The target is human Na(+)/H(+) exchange regulatory cofactor NHE-RF1.

Target sequence: GMLPRLCCLEKGPNGYGFHLHGEKGKLGQYIRLVEPGSPAEKAGLLAGDRLVEVNGENVEKETHQQVVSRIRAALNAVRLLVVDPETSTTL

Starting minibinder sequence: SPPVGYYVFFGFKNYETLREIGKLALEFAKNFREEMRRERGKGRSRRREREEERILREIEEVAEEILRLVKKGASLKKIRKLVKRLQKLLDKLP

Co-folded model of the target and the binder:
Amino acid sequence: GMLPRLCCLEKGPNGYGFHLHGEKGKLGQYIRLVEPGSPAEKAGLLAGDRLVEVNGENVEKETHQQVVSRIRAALNAVRLLVVDPETSTTL
Amino acid sequence: SPPVGYYVFFGFKNYETLREIGKLALEFAKNFREEMRRERGKGRSRRREREEERILREIEEVAEEILRLVKKGASLKKIRKLVKRLQKLLDKLP
Repeated sequence: GMLPRLCCLEKGPNGYGFHLHGEKGKLGQYIRLVEPGSPAEKAGLLAGDRLVEVNGENVEKETHQQVVSRIRAALNAVRLLVVDPETSTTL
Repeated sequence: SPPVGYYVFFGFKNYETLREIGKLALEFAKNFREEMRRERGKGRSRRREREEERILREIEEVAEEILRLVKKGASLKKIRKLVKRLQKLLDKLP
């Protein structure tokens, strides 16, 4: 659906277990891969999700590098607000 | 069709995911070269284009090694080091 979801990820020994993807020349960052059994999967993150917020800050108009920096700045946990793949496919 | 774009890997621990990373990197390099061809003659430096091609070749070499090691069941620690190297190479491209 169109409902945003707040995914609260706690970093494991091997990180969070997701892959962030952004298209060149376009705004918006997307979850490409979610590793089975990872903190990302346990938090409900899905492949195709579009990233709306990182730790309460809207990132929809930020560059890929800015968004990555926000996620890397979080030491042990990160909160990702996302919209599901069906909503993401309209971009 | 695989998008031309940016990729960042936030931690992975299983062979299936590592295989997918290798595949995505090869597709990225292919798509990036196609974009370079489309952009040829639009004011791009020949020096910059040569540097980008060098980086793409390194990406392909690392991605192929990841895929080979996954197929052999090599140490996850070793493969994850290659993913980190792959990430650094990807970060060098505009």

Every structure and every effect on binding described here is computed, and none has been measured.

What does G11Q do in a loop of the binder?

It replaces glycine with a polar side chain. The starting design, which is the incumbent (the best so far), cannot be placed reliably on the target, so its contacts are unknown. The mutation is predicted to weaken binding and is dropped. The variant's placement is also uncertain, though the loop may need glycine's flexibility.

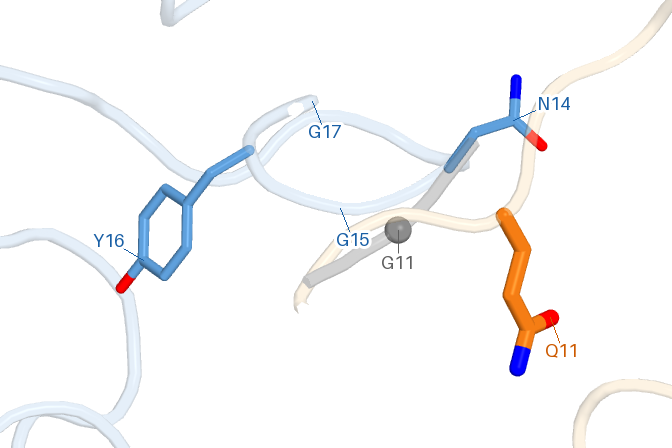
G11Q is shown near target N14, G15, Y16 and G17, with the old side chain gray, the new one orange and target residues blue. Throughout, dashed lines are the polar contacts of just the one model drawn; the text counts only contacts that most of the models share.

How do F10K, F12H and F32Y fare together?

Two loop phenylalanines and one in the binder's first helix, all without known partners, become more polar. The result is a predicted loss, and the incumbent stays. No dependable contacts explain it; losing hydrophobic surface may matter, but no single mutation can be blamed.

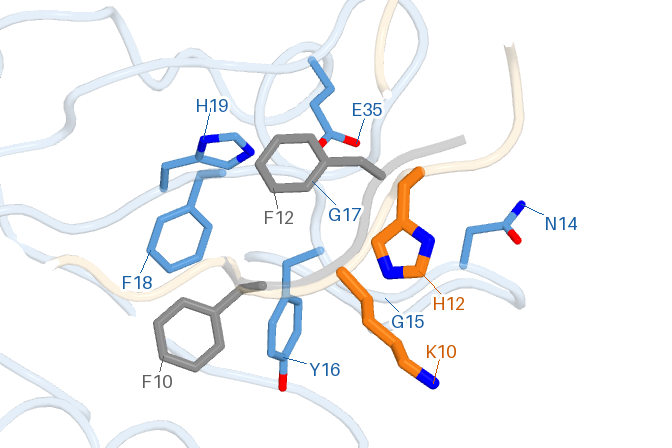
F10K and F12H appear beside target N14 through H19 and E35.

What happens with N14V in the binder?

A loop asparagine with unknown contacts becomes a branched, nonpolar valine. This is expected to hurt and is not kept. The modelled complex is too uncertain to show why.

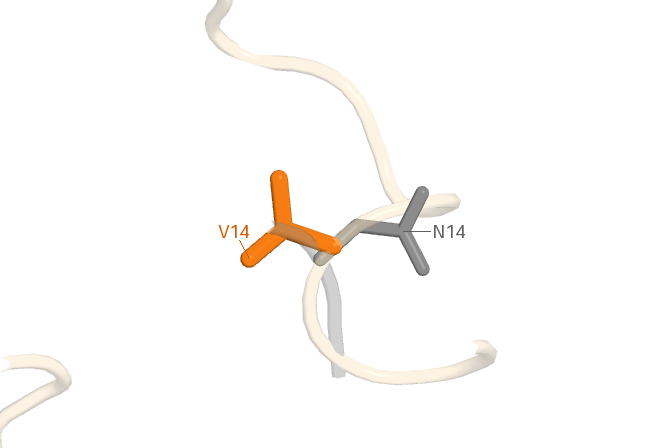
N14V is shown with the old binder laid onto the new pose and no target residue close enough to draw.

Does V4A make a difference?

It trims a loop residue near the binder's N-terminus whose partners are unresolved. Predicted binding is essentially unchanged, so valine stays. The variant has no trustworthy position on the target.

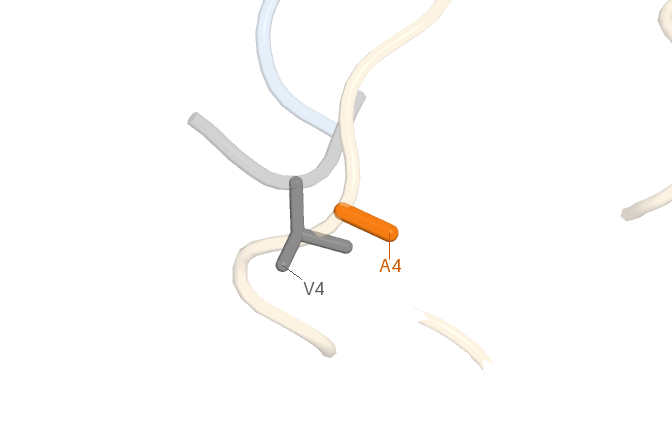
V4A is shown with no target residue within drawing range.

What about F32L?

This position in the binder's first helix, with no established contacts, loses its ring but remains hydrophobic. The variant is expected to bind about as well as the incumbent and is set aside. Its contacts cannot be assigned either.

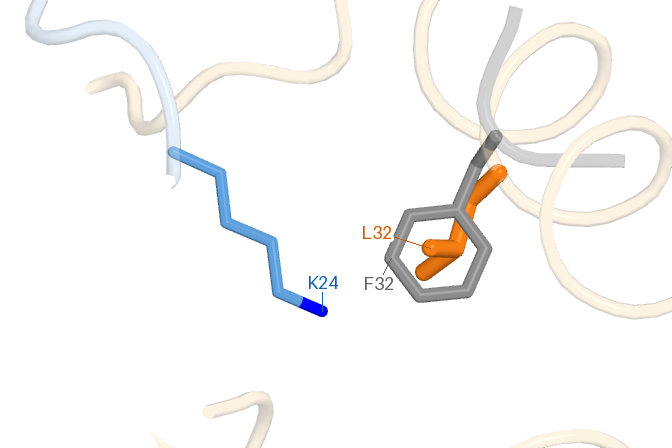
F32L is drawn with target K24.

What follows from R80S in the binder's third helix?

A long, positive side chain with undetermined partners becomes short and neutral. Little change in binding is predicted, and arginine is retained. The serine forms no lasting contact with the target.

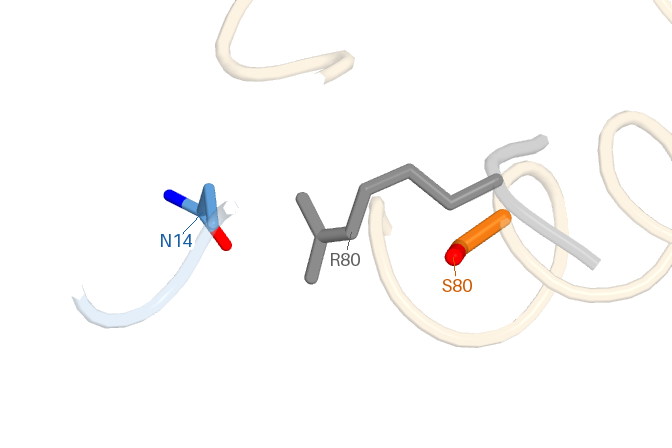
R80S appears with target N14.

How does the binder respond to F9Y, E20R and R80K?

These add a hydroxyl in its strand, reverse a charge in its first helix and exchange basic residues in its third, all at sites with unknown contacts. Together they are predicted to impair binding, and none is kept. Without a reliable complex, the cause remains open.

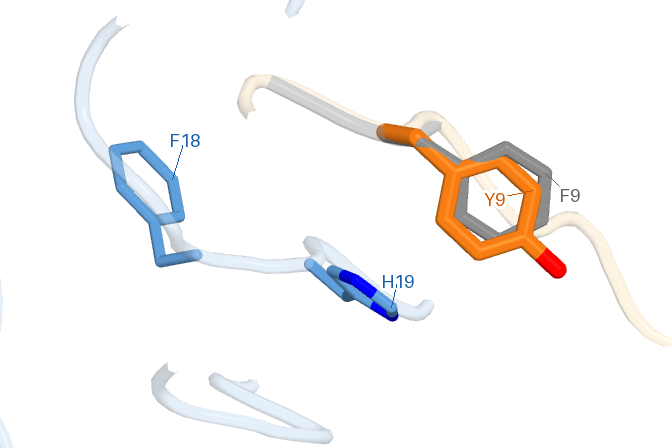
F9Y is shown beside target F18 and H19.

What comes of combining Y6S, V8A and F10A?

Three side chains shrink along the binder's strand and the following loop, where contacts are unresolved. The variant is expected to be a weaker binder and is discarded. Its placement is uncertain too, though removing two aromatic rings could cost packing surface.

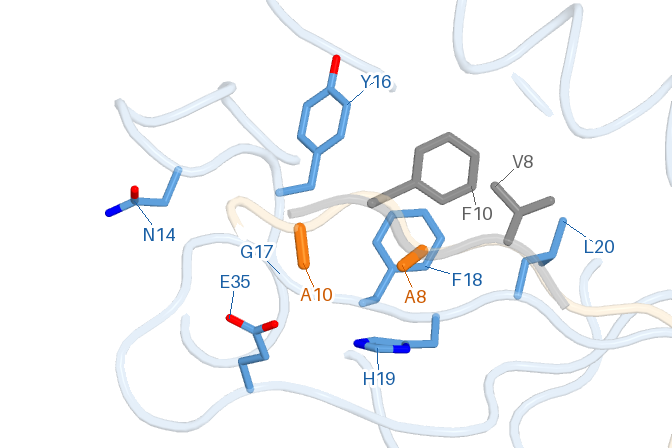
F10A and V8A are drawn with target residues including Y16, F18, H19 and L20.

What is the effect of Q87M?

A glutamine in the binder's third helix, with no known partner, becomes nonpolar. A loss is predicted, so glutamine stays. No reliable contacts are available to explain it.

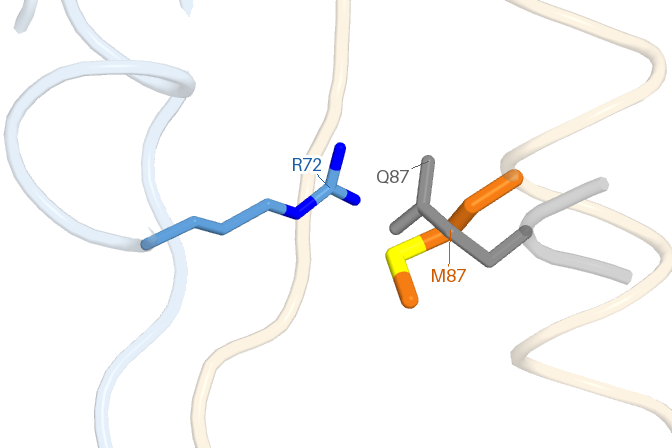
Q87M appears with target R72.

What does V8A do alone?

The valine in the binder's strand, which has no assignable contacts, loses two methyl groups. This brings a large predicted gain, and the variant becomes the incumbent. Binder A8 forms a backbone hydrogen bond with L20 in a target strand and rests against V68 in a target helix. Alanine probably fits beside that helix and lets the strands pair where valine is too bulky. The earlier predicted loss with V8A then points to Y6S, F10A or both.

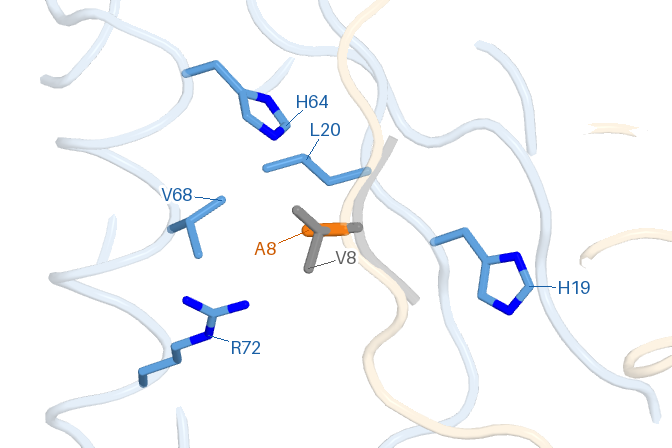
V8A is shown among target H19, L20, H64, V68 and R72.

How does G5Y fare?

This glycine in the binder's strand only grazes target H21, G22 and E23. Tyrosine is predicted to strengthen binding greatly and joins A8 in the incumbent. It lies against target H21 and E23, while binder P94 gains a backbone hydrogen bond to target K24. A side chain here likely covers exposed target surface and steadies the strand.

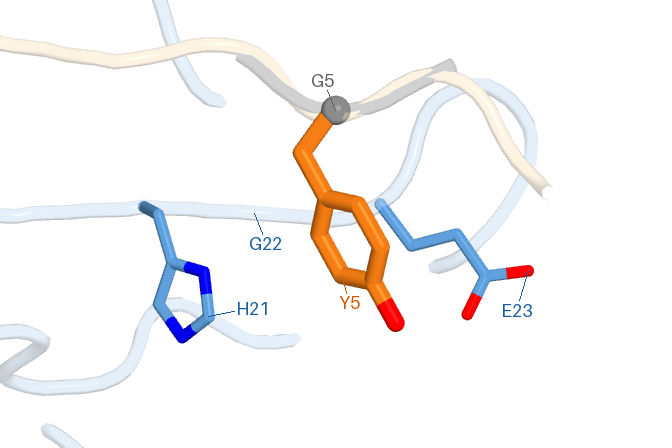
G5Y is drawn with target H21, G22 and E23.

What about L24I, A25G and K84E together?

In the binder's first helix, L24 leans on target R32; neither binder A25 nor third-helix K84 consistently touches the target. Predicted binding stays about level, and the incumbent stands. None of the new residues holds a target contact. The salt bridge from binder E20 to target R32 is among the contacts lost, while the binder's loop gains hydrogen bonds to target N14 and E35, which may compensate.

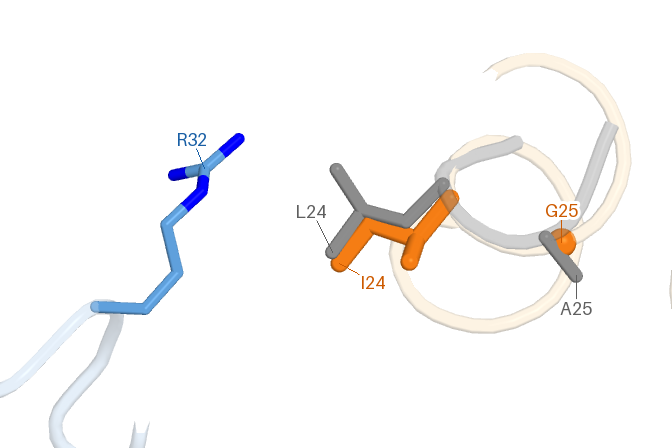
L24I and A25G appear with target R32.

Does L90I change anything?

This leucine in the binder's third helix has no persistent target contact. The mutation is expected to hurt and is dropped. Isoleucine has no such contact either, but binder F10 leaves target R72, and binder G11 and P94 lose hydrogen bonds as others form in the loop. Similar shifts accompany the previous, neutral variant, so contacts explain little; altered branching may disturb the binder's own packing.

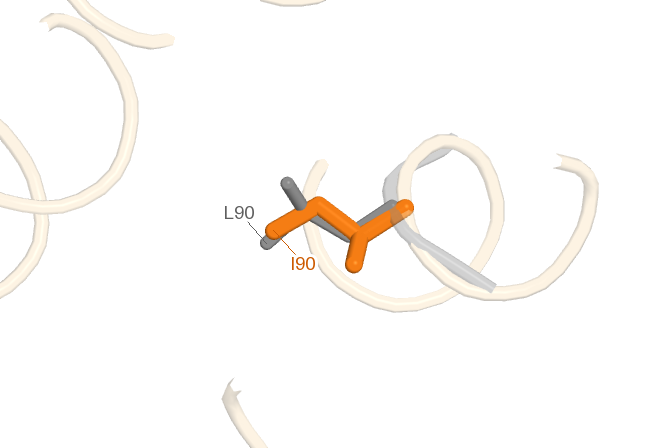
L90I is shown with no target residue near enough to draw.

What do Y5I, V83A and P94Q do as a set?

Binder Y5 lies against target H21 and E23, third-helix V83 has no stable target partner, and terminal P94 hydrogen-bonds through its backbone to target K24. The set is predicted to improve binding, and all three are carried forward. I5 keeps tyrosine's partners, while Q94 instead meets target H64. Binder F10 gains packing with target Y16, and binder G11 and F12 gain backbone hydrogen bonds with target F18 and N14, although binder K13 loses its packing against that asparagine. The loop may sit better, but the credit cannot be divided.

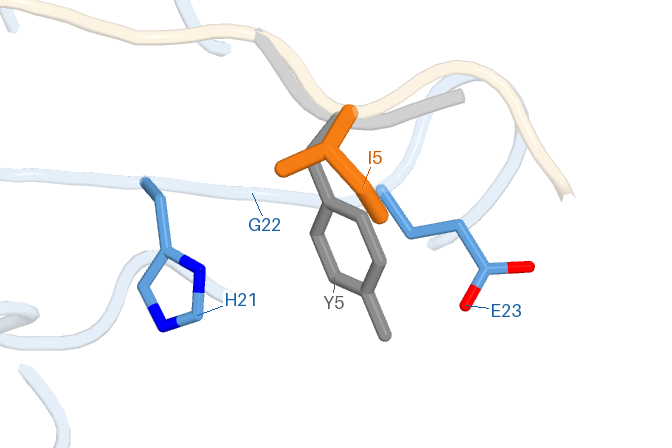
Y5I is drawn with target H21, G22 and E23.

What happens with I21K?

This isoleucine in the binder's first helix rests against target H19. The predicted loss is large, and isoleucine stays. Lysine still reaches H19, but binder F10 loses its packing against target Y16, and binder G11 loses its hydrogen bonds to target F18 and H19. The site may be partly buried, so that a charge there unsettles the loop.

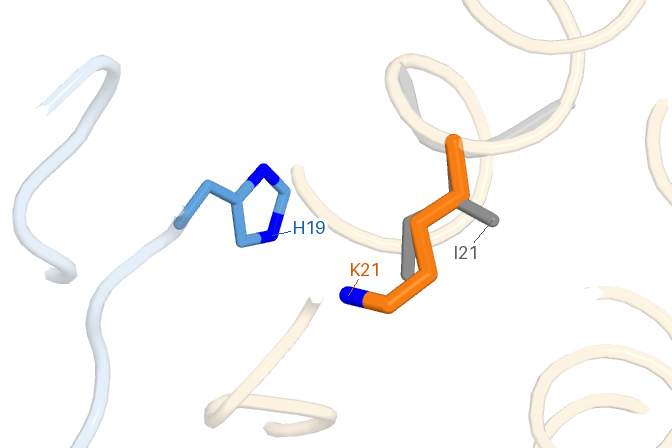
I21K appears with target H19.

How do Y6V, F12Q and K13L fare?

In the binder's strand, Y6 pairs its backbone with target G22 and touches target K24 and H64. In the binder's loop, F12 hydrogen-bonds to target N14 and E35, and K13 to target E35 and P36. The variant is expected to be a much weaker binder and is rejected. V6 and Q12 preserve their predecessors' contacts, but L13 holds none. Despite new contacts elsewhere, binder F10 and G11 suffer the same losses as with I21K, again suggesting a displaced loop without singling out a mutation.

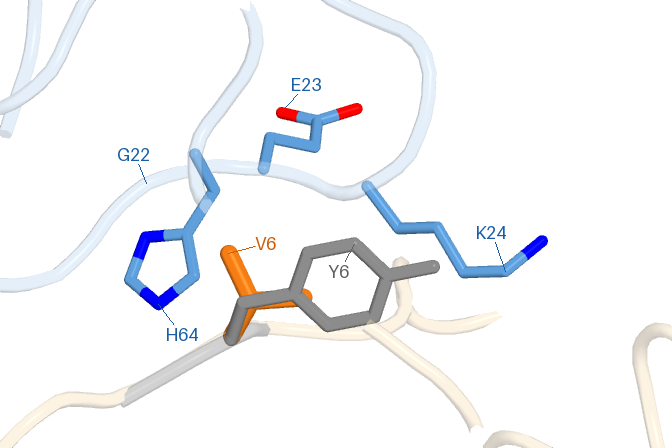
Y6V is shown with target G22, E23, K24 and H64.

Which design comes out best?

It carries G5I, V8A, V83A and P94Q, has a confidently modelled interface, and is expected to bind far more strongly than the start.

Final sequence: SPPVIYYAFFGFKNYETLREIGKLALEFAKNFREEMRRERGKGRSRRREREEERILREIEEVAEEILRLVKKGASLKKIRKLAKRLQKLLDKLQ

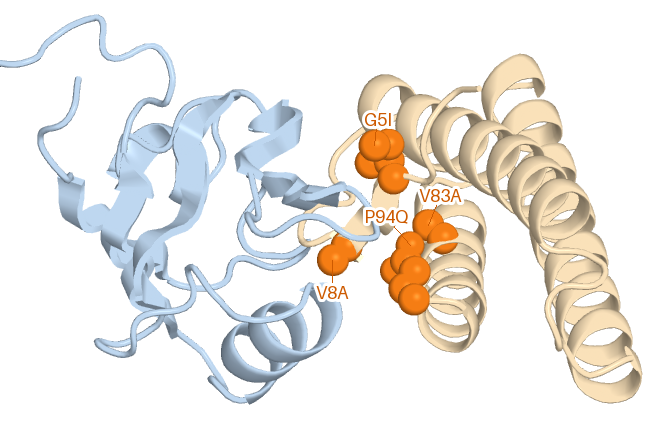
The final complex shows the target in pale blue, the binder in pale orange and side chains that differ from the start as orange spheres.

What does this target want from a binder?

The predictions favor a strand that pairs with the backbone of target L20 and G22. They favor small alanine at binder position 8, facing target V68, and a substantial side chain such as isoleucine or tyrosine at position 5, over target H21 and E23. In the following loop, binder F10 nestles among target Y16, F18, I71 and R72, while binder G11 through K13 supply hydrogen bonds. Keeping binder Y6 and F10 aromatic looks prudent, although neither is tested alone.

Around this core, the predictions favor the binder's hydrophobic I21 against target H19. Binder E20, E35 and D91 form modelled salt bridges with target R32, K24 and R72 respectively, though their individual worth is unknown. The predictions argue against valine at binder position 8, glycine at 5, glutamine at 11 and lysine at 21, and against changes that pull the loop away from target Y16, F18 and H19.